# A nanobody against a bacterial cupin

A proline sits in a surface loop of the target, a cupin from the Terrabacteria group, offering a rigid, nonpolar ring for a binder to lean against. What should a nanobody place around it?

Target sequence: MPVNKREDRPLTQMMVGVQRRTMLWGNSMLLAEIHIEPGGEVPLHDHPYEQIGYCIEGTFDFDIGEETHHIEAGGSWVVPSNVPHRAVATSKCFLVEVWSPARDDYKN

Starting nanobody: QVQLVESGGGLVQPGGSLRLSCAASGFTFSDALMNWYRQVPGQGLEWVTSIYPSGGTEYADSVKGRFTVSRDNPKSTVSLQMNSLKPEDTGVYYCMAVIIGRRTPAHWGQGTQVTVSS

Residues are numbered sequentially along each chain, not by an antibody scheme. Every structure here, and every verdict on whether binding rises, falls or holds, comes from computation rather than measurement.

That proline is the target's Pro38, and the binder's Leu33, Tyr37, Trp47 and Ser50 surround it. The binder's CDR3 loop reaches across neighboring strands toward the target's Asp63 and Arg86. Each variant is compared with the parent, the best design up to that point.

## 1. P105G

The binder's Pro105, in CDR3, only grazes the target's Arg86. What happens when it becomes glycine?

Prediction: The variant is predicted to bind more weakly, with no reliable placement on the target, so the parent stays. Proline restricts the backbone and glycine frees it, so the ring may matter by shaping the loop.

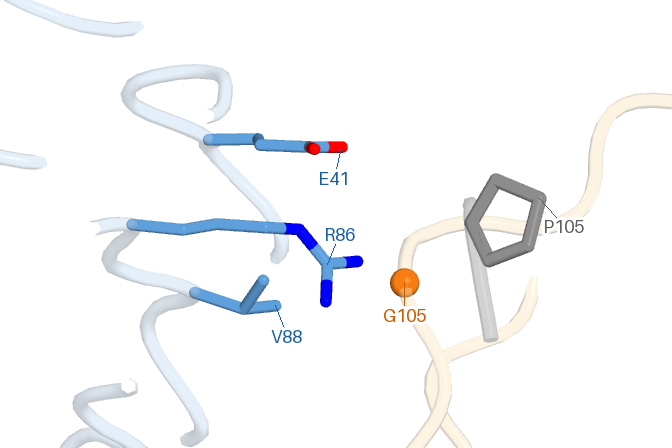
P105G near the target's Glu41, Arg86 and Val88, with the old side chain gray, the new one orange and target residues blue. In every panel, a dashed line is a polar contact in that particular model; the text goes by what most predictions agree on, which may be fewer bonds.

## 2. S50E and A106V

Ser50, in CDR2, rests against the target's Pro38, while Ala106, in CDR3, brushes the target's Glu41. How do larger side chains fare here?

Prediction: The variant ranks far worse and is dropped, its binding mode uncertain. Glutamate may bury a charge against the proline, or branched valine may strain CDR3. The pair cannot tell us which.

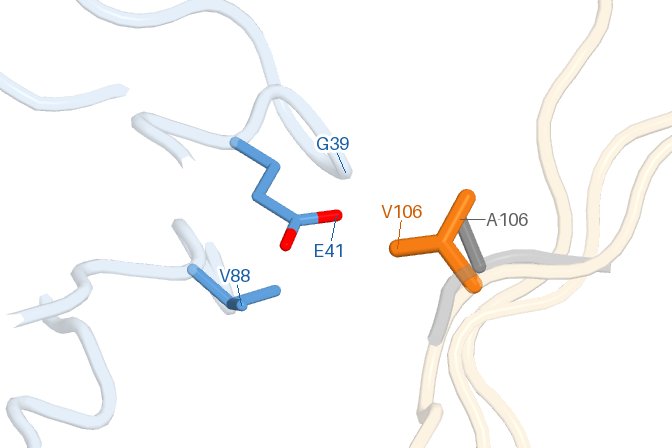
A106V, overlaid on the parent's pose, near the target's Gly39, Glu41 and Val88.

## 3. S50T and G101Y

Ser50 now gains just a methyl group beside the target's Pro38. Gly101, in CDR3 and in faint contact with the target's Asp61, becomes tyrosine. What follows?

Prediction: Predicted binding is much weaker, no dependable complex emerges, and the parent stands. Space at position 50 may be tight, though the bulky tyrosine could also be responsible.

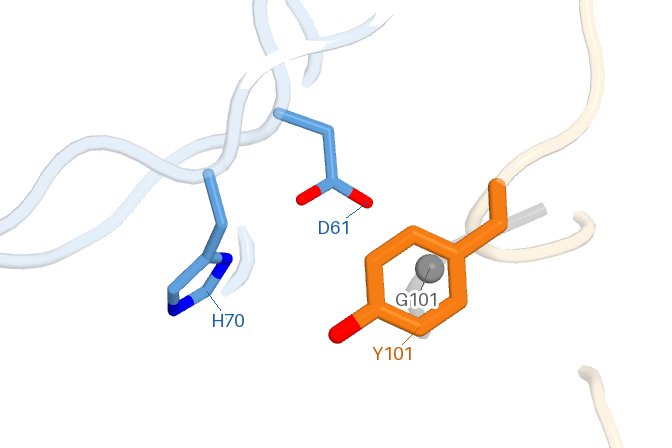
G101Y beside the target's Asp61 and His70.

## 4. L33F and Y52F

Leu33, in CDR1, lies against the target's Pro38 and Thr90, and Tyr52, in CDR2, against its Ser91. What does phenylalanine do at both positions?

Prediction: This variant ranks far worse, cannot be placed with confidence, and is discarded. A flat ring may fit poorly where leucine sat, and losing tyrosine's hydroxyl could add to the cost.

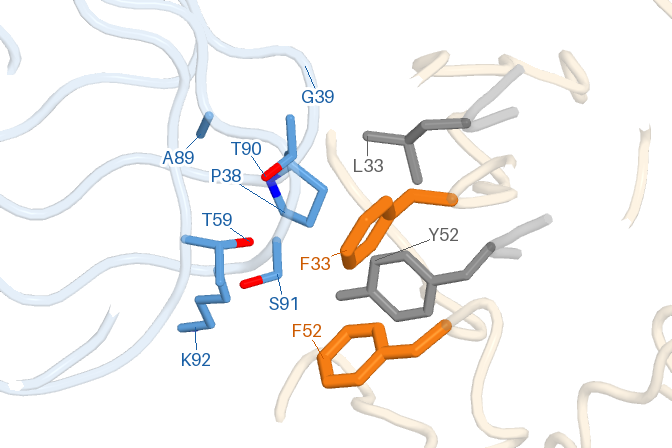
L33F and Y52F near the target's Pro38, Thr90 and Ser91.

## 5. N35F and I100N

Asn35, in CDR1, skims the target's Pro38 and Gly39, and Ile100, in CDR3, leans on its Thr90. What if the first turns aromatic and the second polar?

Prediction: The variant is predicted to bind much more weakly, with an unresolved pose, and the parent is kept. Phenylalanine may crowd the target's loop, while asparagine gives up nonpolar surface facing Thr90.

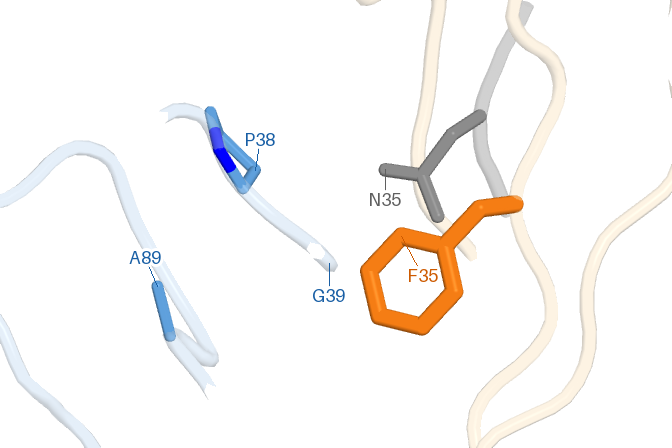
N35F beside the target's Pro38, Gly39 and Ala89.

## 6. Y52E and I100N

Tyr52 covers the target's Ser91, and Ile100 meets the adjacent Thr90. Can glutamate and asparagine serve this loop?

Prediction: The pair ranks far worse and is set aside, without a trustworthy pose. Both substitutions replace packing surface with groups that prefer water. I100N is shared with the previous variant, but it never appears alone, so it remains only a suspect.

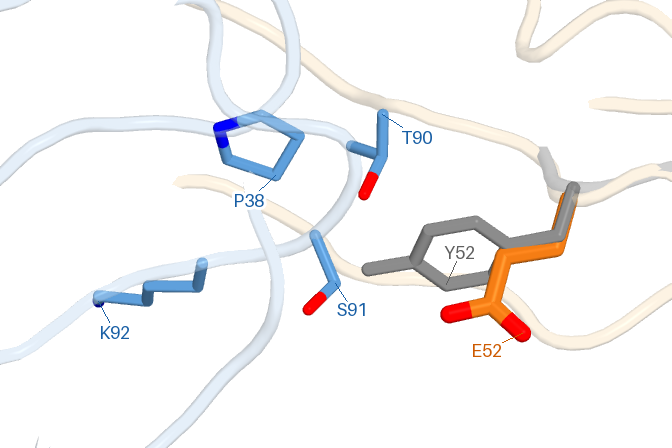
Y52E near the target's Pro38, Thr90, Ser91 and Lys92.

## 7. L33E and Y52V

Leu33, which bridges the target's Pro38 and Thr90, becomes acidic. Tyr52, against the target's Ser91, shrinks to valine. How does the interface respond?

Prediction: Predicted binding is far weaker and the arrangement uncertain, so the parent remains. A carboxylate is probably a poor neighbor for the proline ring, and valine may be too short to reach Ser91.

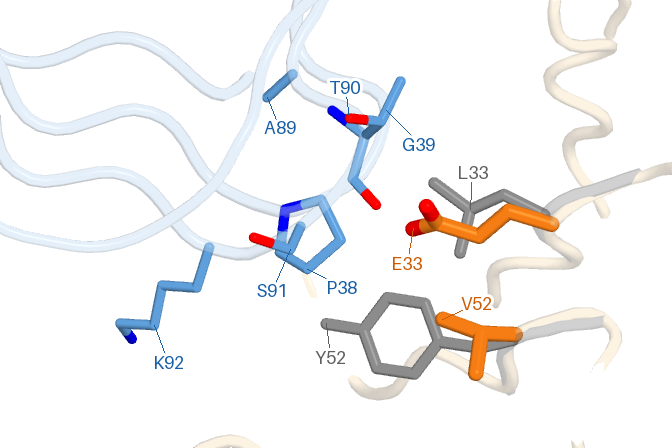
L33E and Y52V, overlaid on the parent's pose, near the target's Pro38, Thr90 and Ser91.

## 8. N35S

Asn35 makes only light contact with the target's Pro38 and Gly39. Does it matter if a smaller polar residue takes its place?

Prediction: Serine ranks worse, gives no convincing pose, and is not kept. Such light contacts do not explain the loss. Asparagine may fill a space or support the binder's own structure.

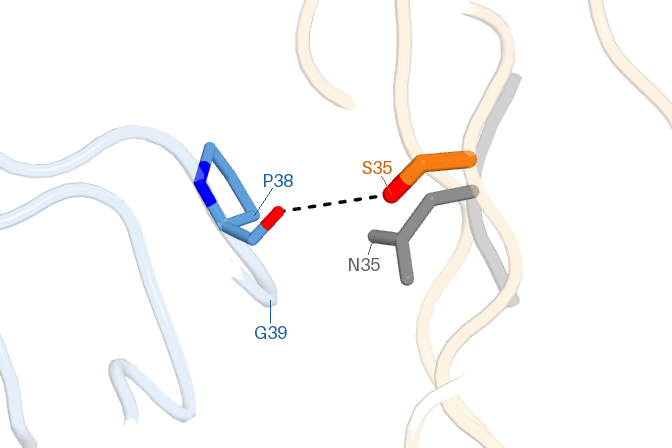
N35S beside the target's Pro38 and Gly39.

## 9. E58K and R103H

Glu58, in CDR2, grazes the target's Pro38 and Lys92. Arg103, in CDR3, forms a salt bridge with the target's Asp63 and hydrogen bonds to Thr68 and the backbone of Gly65 and Glu66. What do lysine and histidine bring?

Prediction: The variant is predicted to bind far more weakly, its placement is unreliable, and the parent holds. Histidine, shorter and mostly neutral, probably cannot reproduce arginine's network. The new lysine might also repel the target's Lys92.

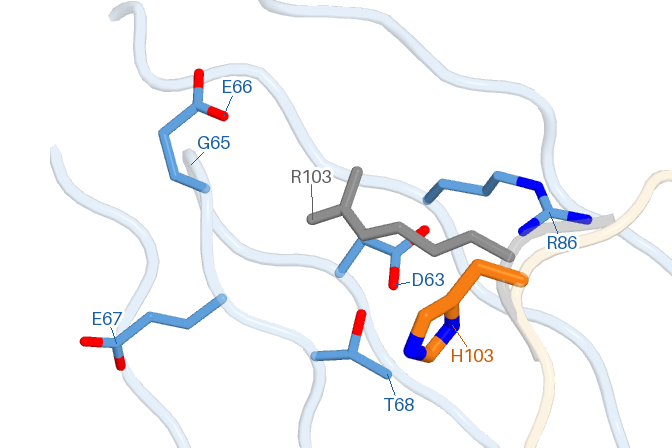
R103H, overlaid on the parent's pose, near the target's Asp63, Gly65, Glu66 and Thr68.

## 10. D31N and I100V

Asp31, in CDR1, has no lasting contact with the target, while Ile100 touches the target's Thr90. What comes of removing a charge from one and a carbon from the other?

Prediction: The variant ranks far worse, lacks a clear pose, and is dropped. The contacts do not account for so large a change, and neither substitution can be singled out.

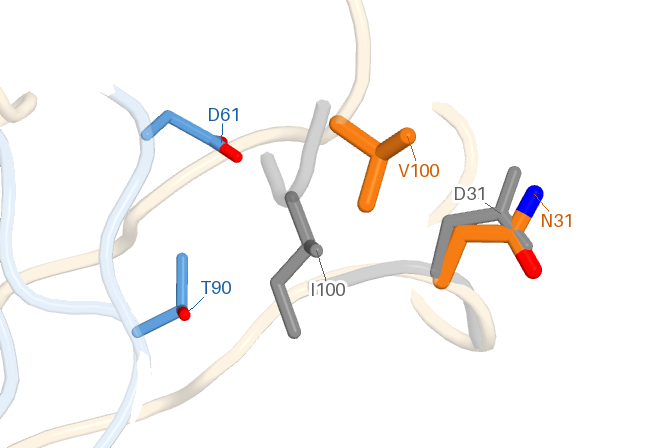
I100V and D31N, overlaid on the parent's pose, with the target's Asp61 and Thr90.

## 11. E58D and A106P

Glu58 sits at the fringe of the target's Pro38 and Lys92, and Ala106 just reaches its Glu41. What if the acid shortens and the alanine becomes proline?

Prediction: Predicted binding is much stronger, and this variant becomes the parent. Pro106 nestles against the target's Glu41 and Val88, the binder's Arg103 settles against the target's Thr68, and Asp58 keeps no regular contact. The proline plausibly adds packing and stiffens CDR3, although the pair does not isolate its effect.

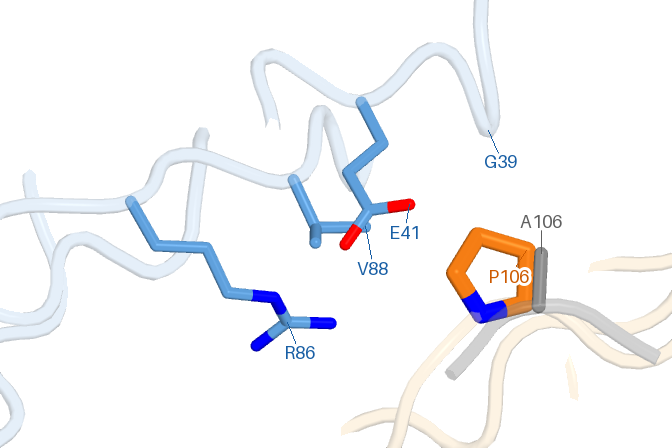
A106P near the target's Gly39, Glu41, Arg86 and Val88.

## 12. N35Y and R103Y

Asn35 lies lightly against the target's Pro38 and Gly39. Arg103 rests on the target's Asp63 and Thr68, pairing its charge with the aspartate. How does tyrosine suit both sites?

Prediction: The variant ranks far worse, with no credible pose, so the parent stays. Tyrosine may be too large at position 35, and at 103 it lacks arginine's charge and spread of hydrogen-bond donors.

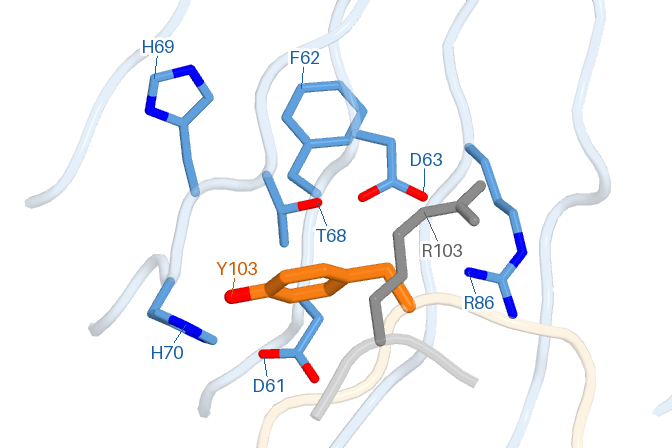
R103Y, overlaid on the parent's pose, near the target's Asp63, Thr68 and Arg86.

## 13. I100P

Ile100 presses against the target's Thr90. What does a proline do at this point in CDR3?

Prediction: The variant is predicted to bind more tightly and becomes the parent. Pro100 keeps the Thr90 contact. The binder's Arg103 stops resting on the target's Thr68, but gains a hydrogen bond to the Gly65 backbone and another from its own backbone to Arg86. Proline probably helps set the loop's shape, which asparagine and valine would not do in the same way.

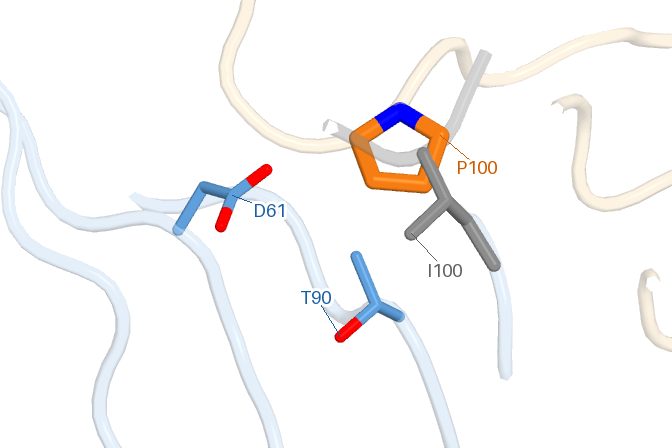
I100P with the target's Asp61 and Thr90.

## 14. G101R and R102S

In the current parent, Gly101 hydrogen bonds through its backbone to the target's Asp61, and Arg102 brushes the target's Asp61 and Arg86. What if the arginine effectively moves back one place?

Prediction: The variant ranks better and is the new parent. Arg101 retains the backbone bond and lies against the target's His70, while Ser102 makes no consistent contact. The binder's Arg103 gains a hydrogen bond to the target's Glu67 backbone, and Pro105 now rests on its Arg86. However, Arg103 loses its salt bridge to Asp63, and the binder's Thr104 loses its backbone bond to Arg86. The new contacts apparently outweigh these losses, though neither substitution can claim sole credit.

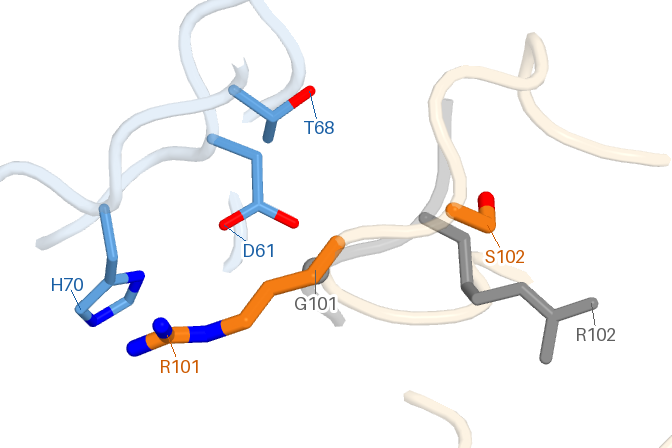
G101R and R102S near the target's Asp61, Thr68 and His70.

## 15. L33F

Leu33 still spans the target's Pro38 and Thr90. What does phenylalanine do on its own, in this parent?

Prediction: Predicted binding is weaker, so leucine stays. Phe33 keeps the Thr90 contact but loses Pro38. Shape seems to matter here as well as hydrophobicity, with branched leucine fitting between the two residues better than a flat ring.

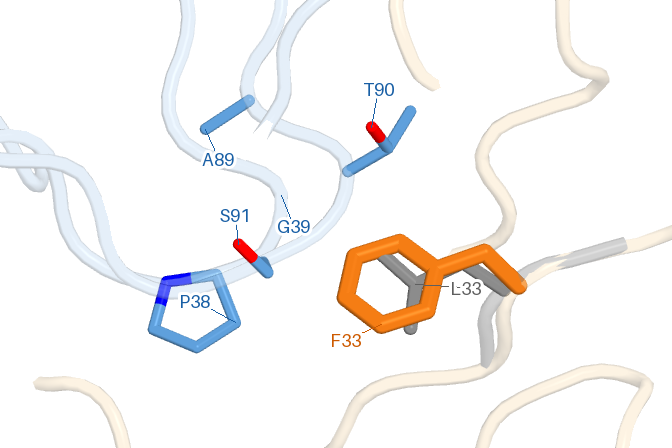
L33F near the target's Pro38, Gly39, Thr90 and Ser91.

## 16. P106Q

Pro106 sits against the target's Glu41 and Val88. How does a flexible, polar glutamine compare?

Prediction: The variant is predicted to bind much more weakly, and proline is retained. Gln106 touches Glu41 and hydrogen bonds to the target's Gly39 backbone, but leaves Val88 to the binder's Pro105. Further along, Arg103 loses its contact with the target's Glu66 and its hydrogen bonds to Thr68 and the Glu67 backbone. This suggests that Pro106 positions the wider loop, a role that a new hydrogen bond cannot replace.

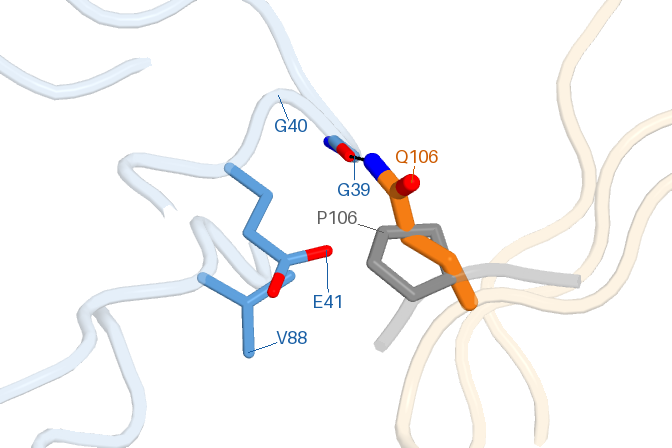
P106Q near the target's Gly39, Gly40, Glu41 and Val88.

## What does this target want from a binder?

The best design overall is variant 14, carrying E58D, I100P, G101R, R102S and A106P. It ranks far better than the start, and its interface is modelled with confidence.

Final nanobody: QVQLVESGGGLVQPGGSLRLSCAASGFTFSDALMNWYRQVPGQGLEWVTSIYPSGGTDYADSVKGRFTVSRDNPKSTVSLQMNSLKPEDTGVYYCMAVIPRSRTPPHWGQGTQVTVSS

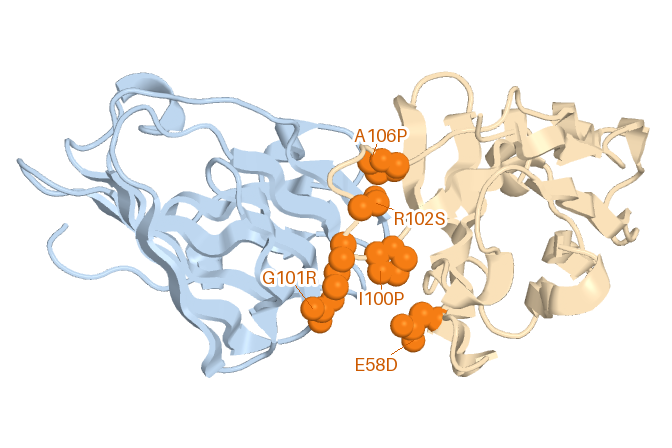
The whole final complex, with the target pale blue, the binder pale orange and the side chains that differ from the start as orange spheres.

Around the target's Pro38, the predictions favor a close fit, with leucine at binder position 33 and asparagine at 35. Ser50 and Tyr52 also seem worth keeping, though they change only in pairs. The binder's Tyr37, Leu45 and Trp108 cover the target's Val16, Trp47 meets Glu37 and Pro38, and Met96 and Val98 lie over Gly39. None of these is varied, so their value is inferred from the structure.

Across the target's strands, the predictions favor a stiff CDR3, with prolines at 100, 105 and 106 facing Thr90, Arg86 and the Glu41–Val88 patch. Arg101 reaches the target's His70, and Arg103 offers hydrogen bonds to the stretch from Gly65 to Thr68, even without a salt bridge to Asp63.

The predictions disfavor loosening that loop or putting phenylalanine at 33. More tentatively, they argue against bulk or buried charge beside the target's Pro38, and against replacing the binder's Arg103 with a ring.